# Designing an antibody Fv against a Fusobacterium META domain-containing protein

Target sequence: MYKKIATFLAVGTLLVGCSSIGSGKNNIKNIEKQEFLLTNKYKDANITIAFEGDKVYGFSGVNRYFGGAKIDGDNIEVLNVASTMMAGPEDRMQAESGYIKLLNEADKIEVKNDSIILLTKDNEKLIFEKK

Starting Fv, with each chain numbered sequentially: VH: DVQLQESGPSLVKPSQTLSLTCSVTGDSVTSDLYSWIRKFPGNRLEYMGYVDYEGYASYNPSLKSRISITRDTSKNQYYLDLNSVTTEDTATYYCANDPFDYWGQGTLVTVSA VL: DIVLTQSPATLSVTPGNSVSLSCRASQSVNIFLHWYQQKSHESPRLLIKYASTSVSGIPSRFSGSGSGTDFTLSINSVETEDFGMYFCQQLFSGPFTFGGGTKLEIK

Predicted complex (target, then binder):
């Protein structure tokens, strides 16, 4: 890998709270088919995420969603998110819209045993905890 | 790890209210959507409705004038009330979570004079 | 309401052979369709979620395909424990309706 790019954030720590062991490898297999709850935004909307192979899905506040996820190292690209067609309370629909927008903008992923962090290109964080 | 268990009467008279309880263990009734489904004689399944994590309920329009789904978060239970039952409401009643990966064992309710 | 039509109503098969079960929706449900197995005196068991996504603990001989209005559950090399009822359910729009079922029975 080109060392200057690796030095930029090469230790796999784009976010402050580094674990004591920053290996730079995300083990997606450890989180397969497990639901994680969004905790740092839209707390009252019960928003969740789960990964399975090249797929991402969950509950976004009113609707369920399903899409593709390409994960390569600490990079993620979310693709073609589809949602169900349910209506709900306006505050939950607003939370859902905000969440889906950020999910579609996800750029980096950090996977731990009990948490997932998505970072957008604009440095917005989505922090999920094991449900 | 999540378990659901239906309880309530097995026999209800026509015109009365059918009342069932679903007890949830291994998860909070406030962390998911929880549904009632019934299976008629002849293997036809009907989705009845759900209660969500804030207590908002949504119902199958075919039942809307007769159905109520509520919960008690302190007991970790949710409930089905079906008013004005007839013999056509005889069915096995299931509680289930969303997205339906956990189901109760089901309870047969017979509506008969 | 979205109507799900399952065919055939009954499917007779010799163990070891493969089968396909059809579910057709009256309007698009995208990929928001689940498949269930229900054996006598048991609760429904989720087999496939979101049209084609596998479920933990379900044998790999079960697979799903389709999107929009046409969906297929495939069972490769049917085993004796696979006989029973199979239902599809849409979760795209409320009420979350079920198909009428396909009975899989020994030939």
């Amino acid at each position: 890998m080109y060392k200057k790019i690796a030095t930029f954030l090469a230790v796999g720590t784009l976010l402050v709270g580094c674990s004591s062991i920053g290996s730079g490898k995300n083990n997606i297999k450890n989180i397969e088919k497990q639901e994680f709850l969004l905790t740092n935004k839209y707390k009252d909307a019960n928003i969740t995420i789960a990964f399975e192979g090249d797929k991402v899905y969950g509950f976004s506040g009113v609707n369920r969603y399903f899409g593709g996820a390409k994960i390569d190292g600490d990079n993620i690209e979310v693709l073609n998110v589809a949602s169900t067609m349910m209506a709900g309370p306006e505050d939950r629909m607003q939370a859902e819209s905000g969440y889906i927008k950020l999910l579609n903008e996800a750029d980096k992923i950090e996977v731990k045993n009990d948490s997932i962090i998505l970072l957008t290109k604009d440095n917005e964080k989505l922090i999920f905890e094991k449900k | 790890d999540v378990q659901l268990q239906e309880s309530g009467p097995s026999l209800v008279k026509p015109s009365q209210t059918l009342s069932l309880t679903c007890s949830v263990t291994g998860d909070s009734v406030t962390s998911d959507l929880y549904s009632w489904i019934r299976k008629f004689p002849g293997n036809r399944l009907e989705y009845m409705g759900y209660v969500d994590y804030e207590g908002y309920a949504s119902y199958n329009p075919s039942l809307k004038s007769r159905i109520s789904i509520t919960r008690d978060t302190s007991k970790n239970q949710y409930y089905l009330d079906l008013n004005s039952v007839t013999t056509e409401d005889t069915a096995t009643y299931y509680c289930a979570n969303d997205p339906f990966d956990y189901w109760g064992q089901g309870t047969l309710v017979t509506v008969s004079a | 309401d979205i109507v799900l039509t399952q065919s055939p109503a009954t499917l007779s098969v010799t163990p070891g052979n493969s089968v396909s079960l059809s579910c057709r929706a009256s309007q698009s449900v995208n990929i928001f369709l689940h498949w269930y197995q229900q054996k006598s005196h048991e609760s429904p068991r989720l087999l496939i979620k979101y049209a084609s996504t596998s479920v933990s603990g379900i044998p790999s001989r079960f697979s799903g395909s389709g999107s929009g209005t046409d969906f297929t559950l495939s069972i490769n090399s049917v085993e004796t424990e696979d006989f029973g009822m199979y239902f599809c359910q849409q979760l795209f729009s409320g009420p979350f309706t079920f198909g009428g079922g396909t009975k899989l029975e020994i030939k």

The structures and effects described here come from a computational model, so they are plausible predictions that no experiment has checked.

## The light-chain loops and the target's strands

The first candidate makes the change light N30->L, and predicted binding is level with the parent, the best design so far. In CDR-L1, N30 only grazes target A82, and leucine grazes A82 and S83. The position seems too peripheral for a hydrophobic side chain to help, and the change is dropped.

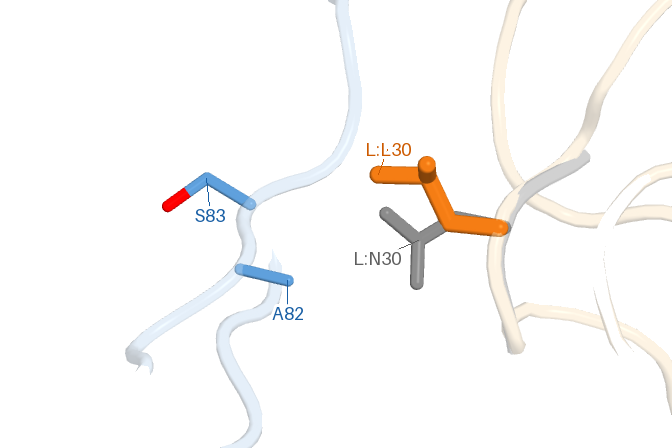
Light N30->L beside target A82 and S83, with the old side chain gray, the new one orange and target residues blue. The close-ups each come from a single predicted structure, whose polar contacts are dashed; the text follows the consensus of the predictions, so the two can differ.

Heavy E54->L/light F32->G comes out behind in the prediction. In the parent, heavy E54 forms a salt bridge with target R92, while light F32 lies against target F66, A82, S83 and T84. Leucine removes the charge and glycine removes the ring. The model cannot place this candidate reliably, and either loss could be responsible.

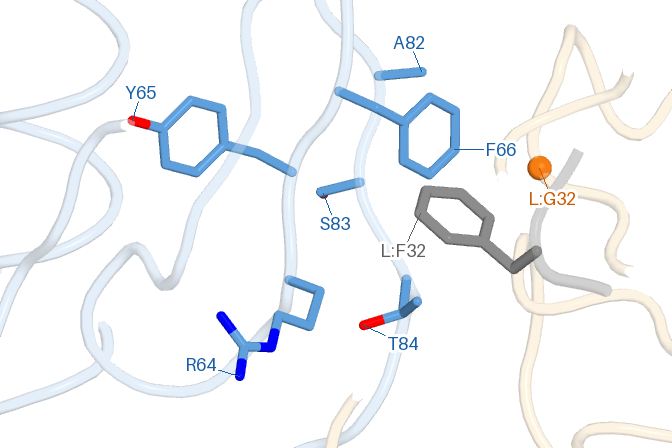
Light F32->G with target R64, Y65, F66 and A82 to T84.

With light Y50->E, predicted binding is weaker. This CDR-L2 tyrosine rests against target Y57 and F66 and hydrogen-bonds to R64. Glutamate might in principle pair with that arginine, but no dependable pose emerges. A charged group is probably a poor substitute for a ring on this aromatic patch.

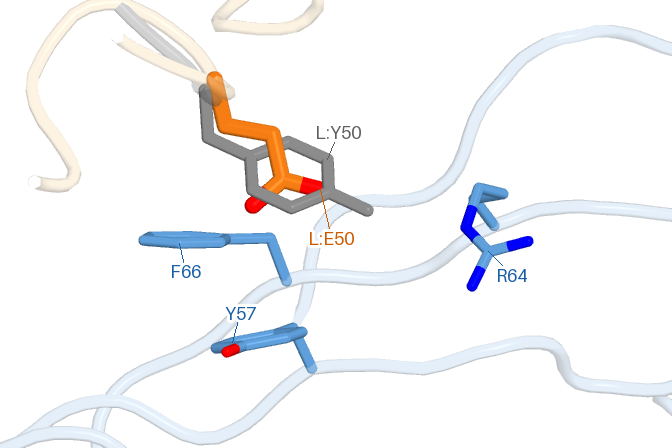
Light Y50->E, laid onto the parent's pose, with target Y57, R64 and F66.

Heavy D98->N/light Y50->R falls far behind in the prediction. Asparagine gives up the charge behind the salt bridge from heavy D98, in CDR-H3, to target R64. Arginine replaces the light Y50 ring and could repel R64. Both explanations are inferences, since the pose is uncertain and the changes come together.

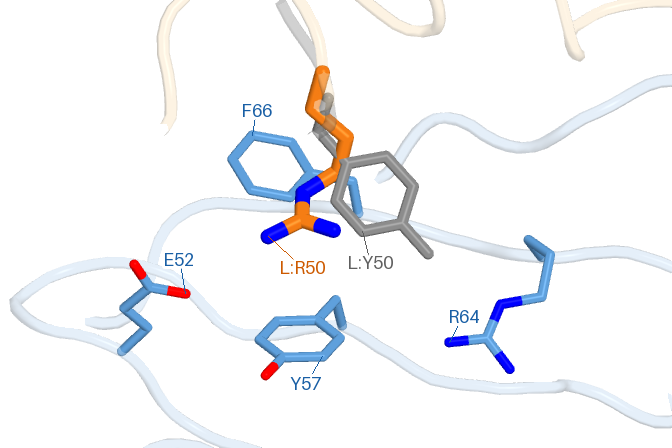
Light Y50->R with target E52, Y57, R64 and F66.

## CDR-H2 and the light chain's contacts

For heavy Y53->H/light K49->L, predicted binding is essentially unchanged. Heavy Y53 touches target A45, N46, F59 and R92, with hydrogen bonds to R92 and the backbone of A45 and G61. Histidine keeps only the N46 contact. Light K49, a framework residue, loses its salt bridge to target E52 and its hydrogen bond to Y57. The contacts do not explain why so much can go at so little cost. The parent stays.

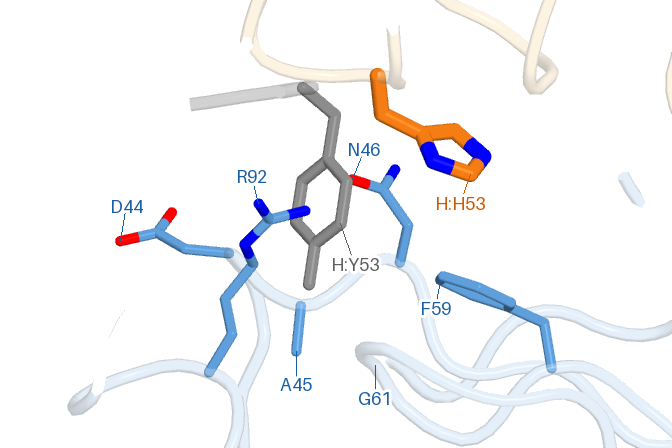
Heavy Y53->H with target A45, N46, F59, G61 and R92.

Predicted binding is much weaker with heavy Y53->E/light Y50->F, and the model settles on no trustworthy pose. Phenylalanine keeps the light 50 ring but lacks the hydroxyl that can bond to target R64. Glutamate puts a charge where heavy Y53 meets target A45 and F59. Either could matter, so this does not prove that the hydroxyl is essential.

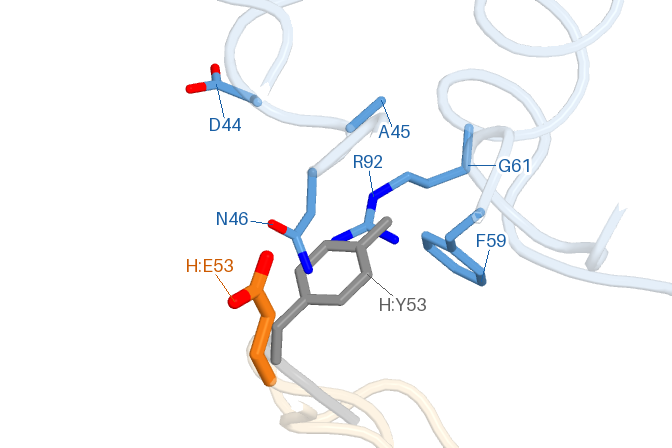
Heavy Y53->E with target D44, A45, N46, F59, G61 and R92.

Heavy E54->Y ties with the parent in the prediction. Tyrosine gives up the salt bridge but still lies against target R92, and hydrogen-bonds to it and to the G61 backbone. Heavy Y50 gains contact with target M86, while heavy L33 leaves F59 and heavy Y53 leaves A45. The trade appears even, and E54 is retained.

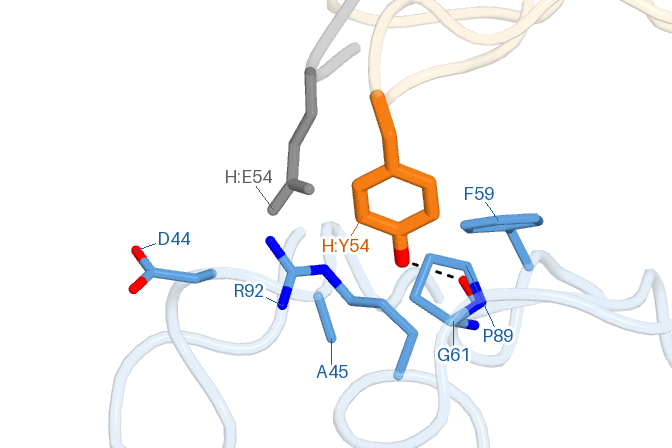
Heavy E54->Y with target F59, G61, P89 and R92.

Heavy D52->Y/light T53->L comes out ahead in the prediction and becomes the parent. Heavy 52 trades its salt bridge with target R92 for a ring that contacts V62, G88, P89 and R92 and hydrogen-bonds to the V62 backbone. Light 53 gives up a hydrogen bond to target K55, but leucine spreads across E52, K55, Y57 and F66.

The pose shifts too, bringing heavy D32 against target N46 and F59, while heavy L33 loses its packing with F59 and heavy Y53 leaves A45. Broader nonpolar contact is a plausible cause of the gain, though neither change can be credited alone.

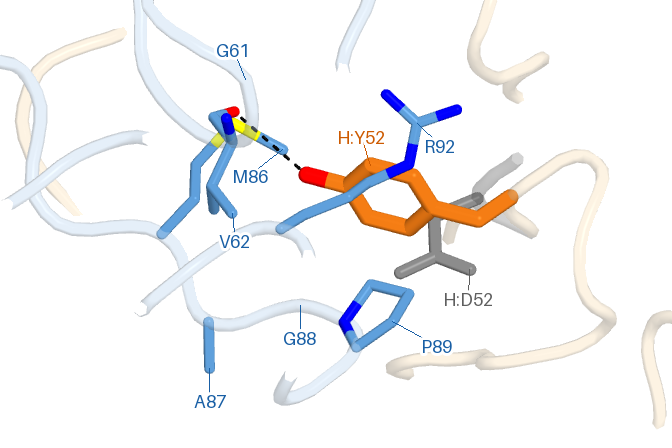
Heavy D52->Y, with the old binder laid onto the new pose, beside target V62, G88, P89 and R92.

The prediction barely distinguishes heavy Y56->Q/light I31->D from this parent. Heavy Y56 covers target A87, G88 and P89, and glutamine keeps the latter pair and bonds to the G88 backbone. Light 31 still touches target F66 as aspartate. Both positions seem to tolerate polar residues, but neither change is kept.

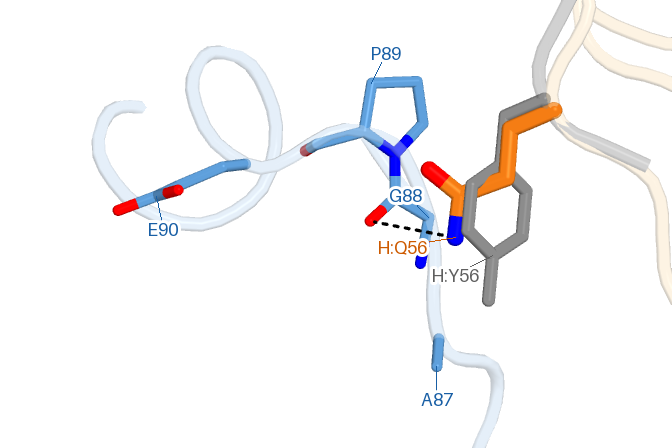
Heavy Y56->Q with target A87, G88, P89 and E90.

## The CDR-L2 edge and the heavy-chain loops

Light S54->L leaves predicted binding about where it was. Serine hydrogen-bonds to target K33 and E52, whereas leucine only brushes them. Water may compete for these bonds, making them worth little. Serine stays.

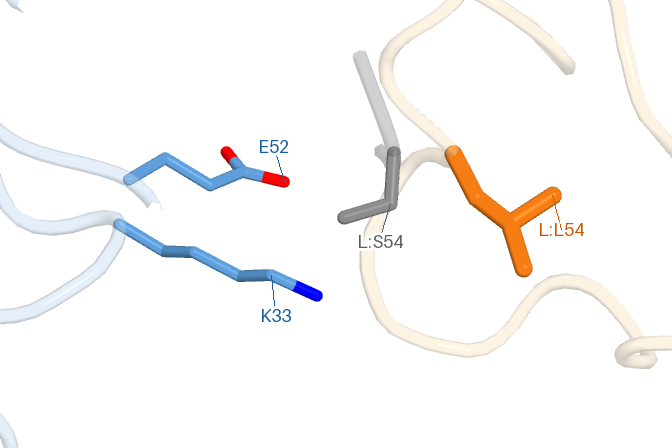
Light S54->L with target K33 and E52.

Predicted binding is stronger with heavy L33->R, which is carried forward. In the parent, this CDR-H1 leucine hardly reaches target F59 and M86. Arginine lies against F59 and hydrogen-bonds to the V62 backbone, while heavy Y52 loses its own bond there. Elsewhere, heavy T30 gains a backbone hydrogen bond to target K131 and light K49 a bond to Y57, while heavy Y50 loses one to A87. Arginine probably suits the site because its long chain reaches the ring and its tip can donate to a backbone carbonyl.

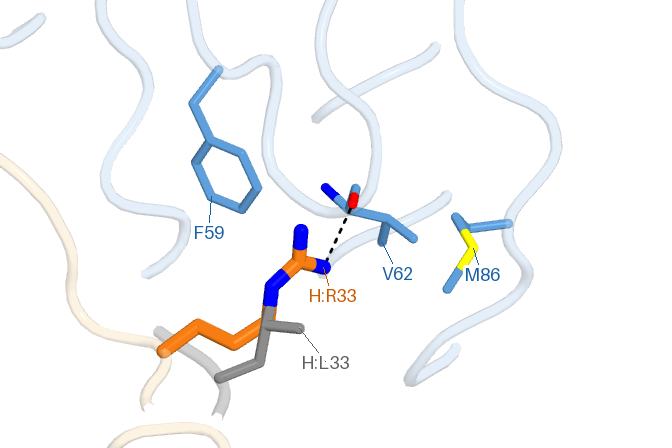
Heavy L33->R with target F59, V62 and M86.

Heavy R33->S comes out behind in the prediction. Serine makes no lasting contact with the target. Heavy Y52 and Y50 recover their backbone bonds, but the new bonds from heavy T30 and light K49 disappear. This supports the idea that reach matters here, since a small hydrogen-bonding group is not enough. R33 remains.

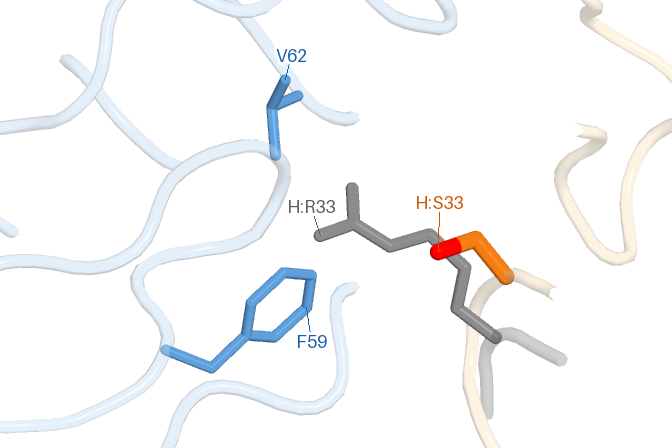
Heavy R33->S with target F59 and V62.

Heavy Y52->D/heavy P99->L is neither ahead nor behind in the prediction. Aspartate restores the salt bridge to target R92 in place of ring contacts with P89 and R92. In CDR-H3, leucine rests against target R64 as proline does. Heavy Y53 picks up target N46 and F59 as heavy D32 lets go of N46. With heavy R33 present, position 52 seems able to use either chemistry. The parent is unchanged.

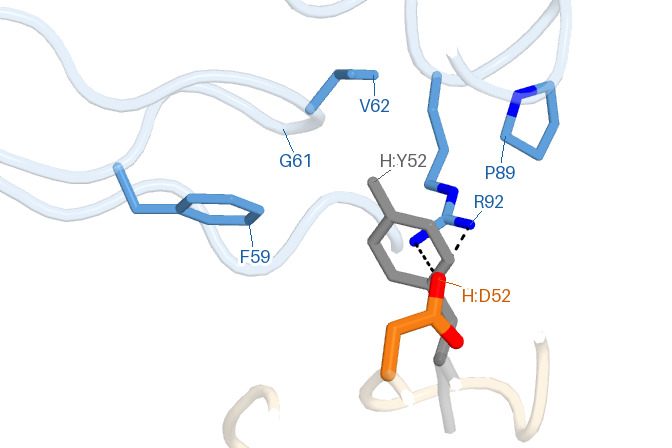
Heavy Y52->D with target F59, V62, P89 and R92.

## CDR-L3 and the surrounding loops

Light I31->V/light F92->Y moves ahead in the prediction and becomes the parent. Valine touches target F66 just as isoleucine does. In CDR-L3, tyrosine preserves the packing against target T84 and M85 and the backbone-to-backbone hydrogen bond with M85. Light S54 gains a backbone bond to target E52, but such similar contacts do not clearly explain the gain or assign it to either change.

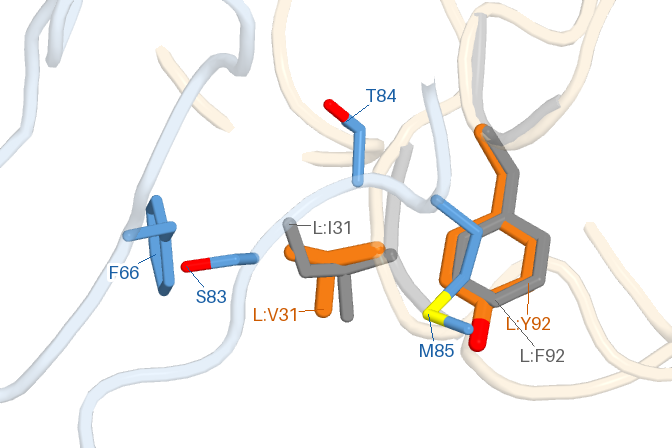
Light I31->V/light F92->Y with target F66, S83, T84 and M85.

With light S93->A/light F96->H, predicted binding holds steady. Light 93 skims target M86 as either residue, and histidine lies against M86 as phenylalanine does. Light Y50 also gains packing with target R64. A more polar ring appears acceptable beside the methionine, but the changes are not adopted.

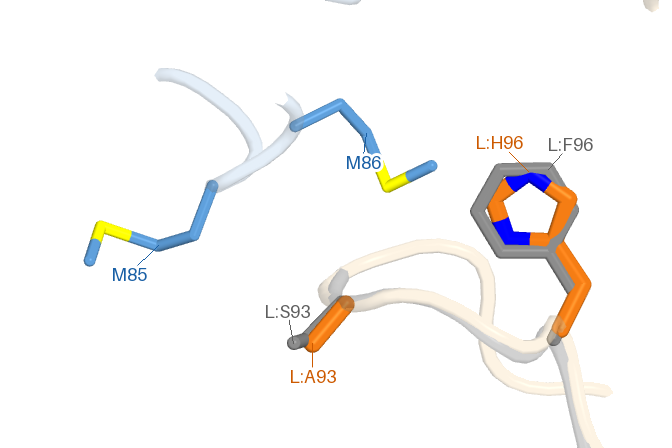
Light S93->A/light F96->H with target M85 and M86.

Heavy P99->M/light S54->L also draws level in the prediction. Methionine keeps the contact with target R64, and leucine again gives up the hydrogen bonds to K33 and E52. Both positions look permissive, and the parent stands.

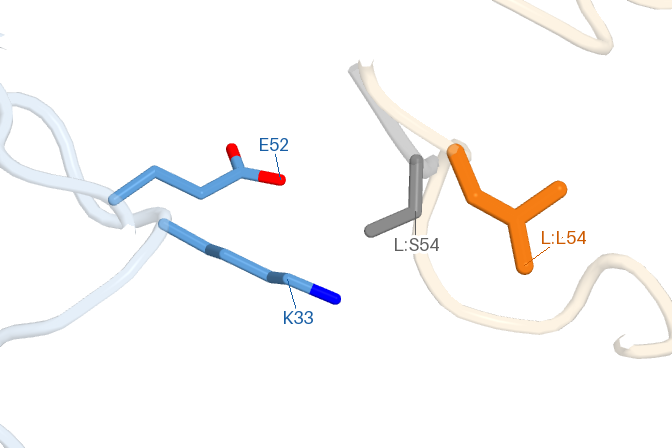
Light S54->L with target K33 and E52.

Light F32->S/light Y92->L comes out far behind in the prediction. Light F32 spans target R64, Y65, F66 and A82 to T84, whereas serine only grazes F66 and T84. Leucine at light 92 keeps its packing and backbone bond with target M85 but loses T84. Further away, light K49 and Y50 lose target Y57, and heavy R33 moves from F59 to M86. Removing both rings seems to unsettle the wider interface, although their separate contributions are unknown.

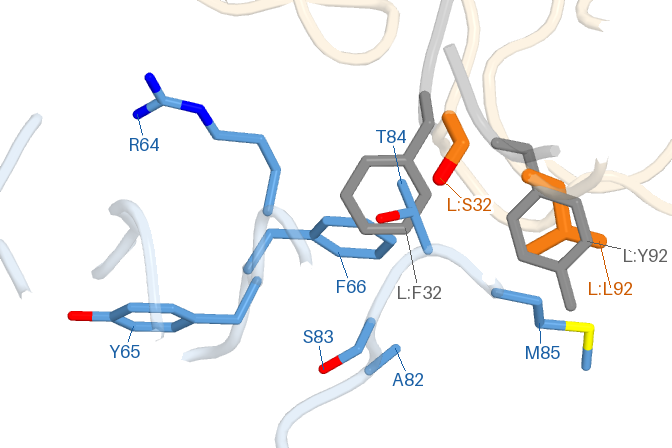
Light F32->S/light Y92->L with target R64 to F66 and A82 to M85.

## What this target wants from a binder

The best design carries heavy L33->R/heavy D52->Y/light I31->V/light T53->L/light F92->Y. Its predicted binding is much stronger than that of the starting Fv, and its interface is modelled with confidence.

Final sequence: VH: DVQLQESGPSLVKPSQTLSLTCSVTGDSVTSDRYSWIRKFPGNRLEYMGYVYYEGYASYNPSLKSRISITRDTSKNQYYLDLNSVTTEDTATYYCANDPFDYWGQGTLVTVSA VL: DIVLTQSPATLSVTPGNSVSLSCRASQSVNVFLHWYQQKSHESPRLLIKYASLSVSGIPSRFSGSGSGTDFTLSINSVETEDFGMYFCQQLYSGPFTFGGGTKLEIK

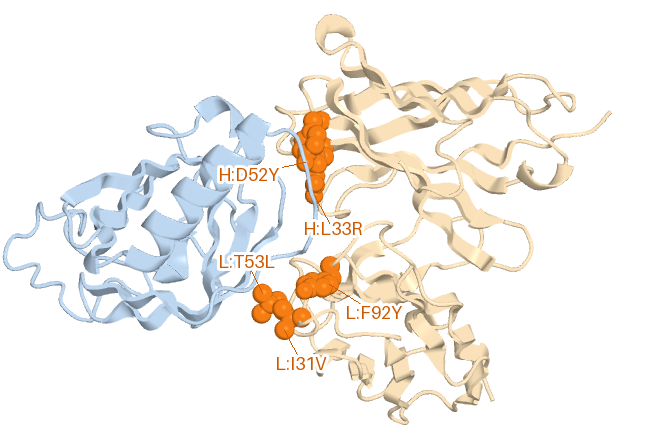
The final complex, with the target pale blue, the binder pale orange and side chains that differ from the start as orange spheres.

The predictions favor broad aromatic contact from the light chain: Y50 against target Y57 and F66, F32 between R64 to F66 and A82 to T84, and Y92 beside T84 and M85. Light L53 extends this nonpolar cover, though its benefit is never isolated.

On the heavy chain, they favor a long side chain with a hydrogen-bond donor at position 33, where arginine reaches target F59 and the V62 backbone. Target R92 accepts acidic or aromatic partners at heavy 52 and 54. The salt bridge from heavy D98 to target R64 looks worth keeping, though it is only removed alongside another change.

Light 30, 31, 54, 93 and 96 and heavy 56 and 99 appear tolerant of substitution. The clearest things to avoid are glutamate at light 50 and serine at heavy 33. Paired changes also caution against arginine or phenylalanine at light 50, glutamate at heavy 53, and removing the rings at light 32 and 92.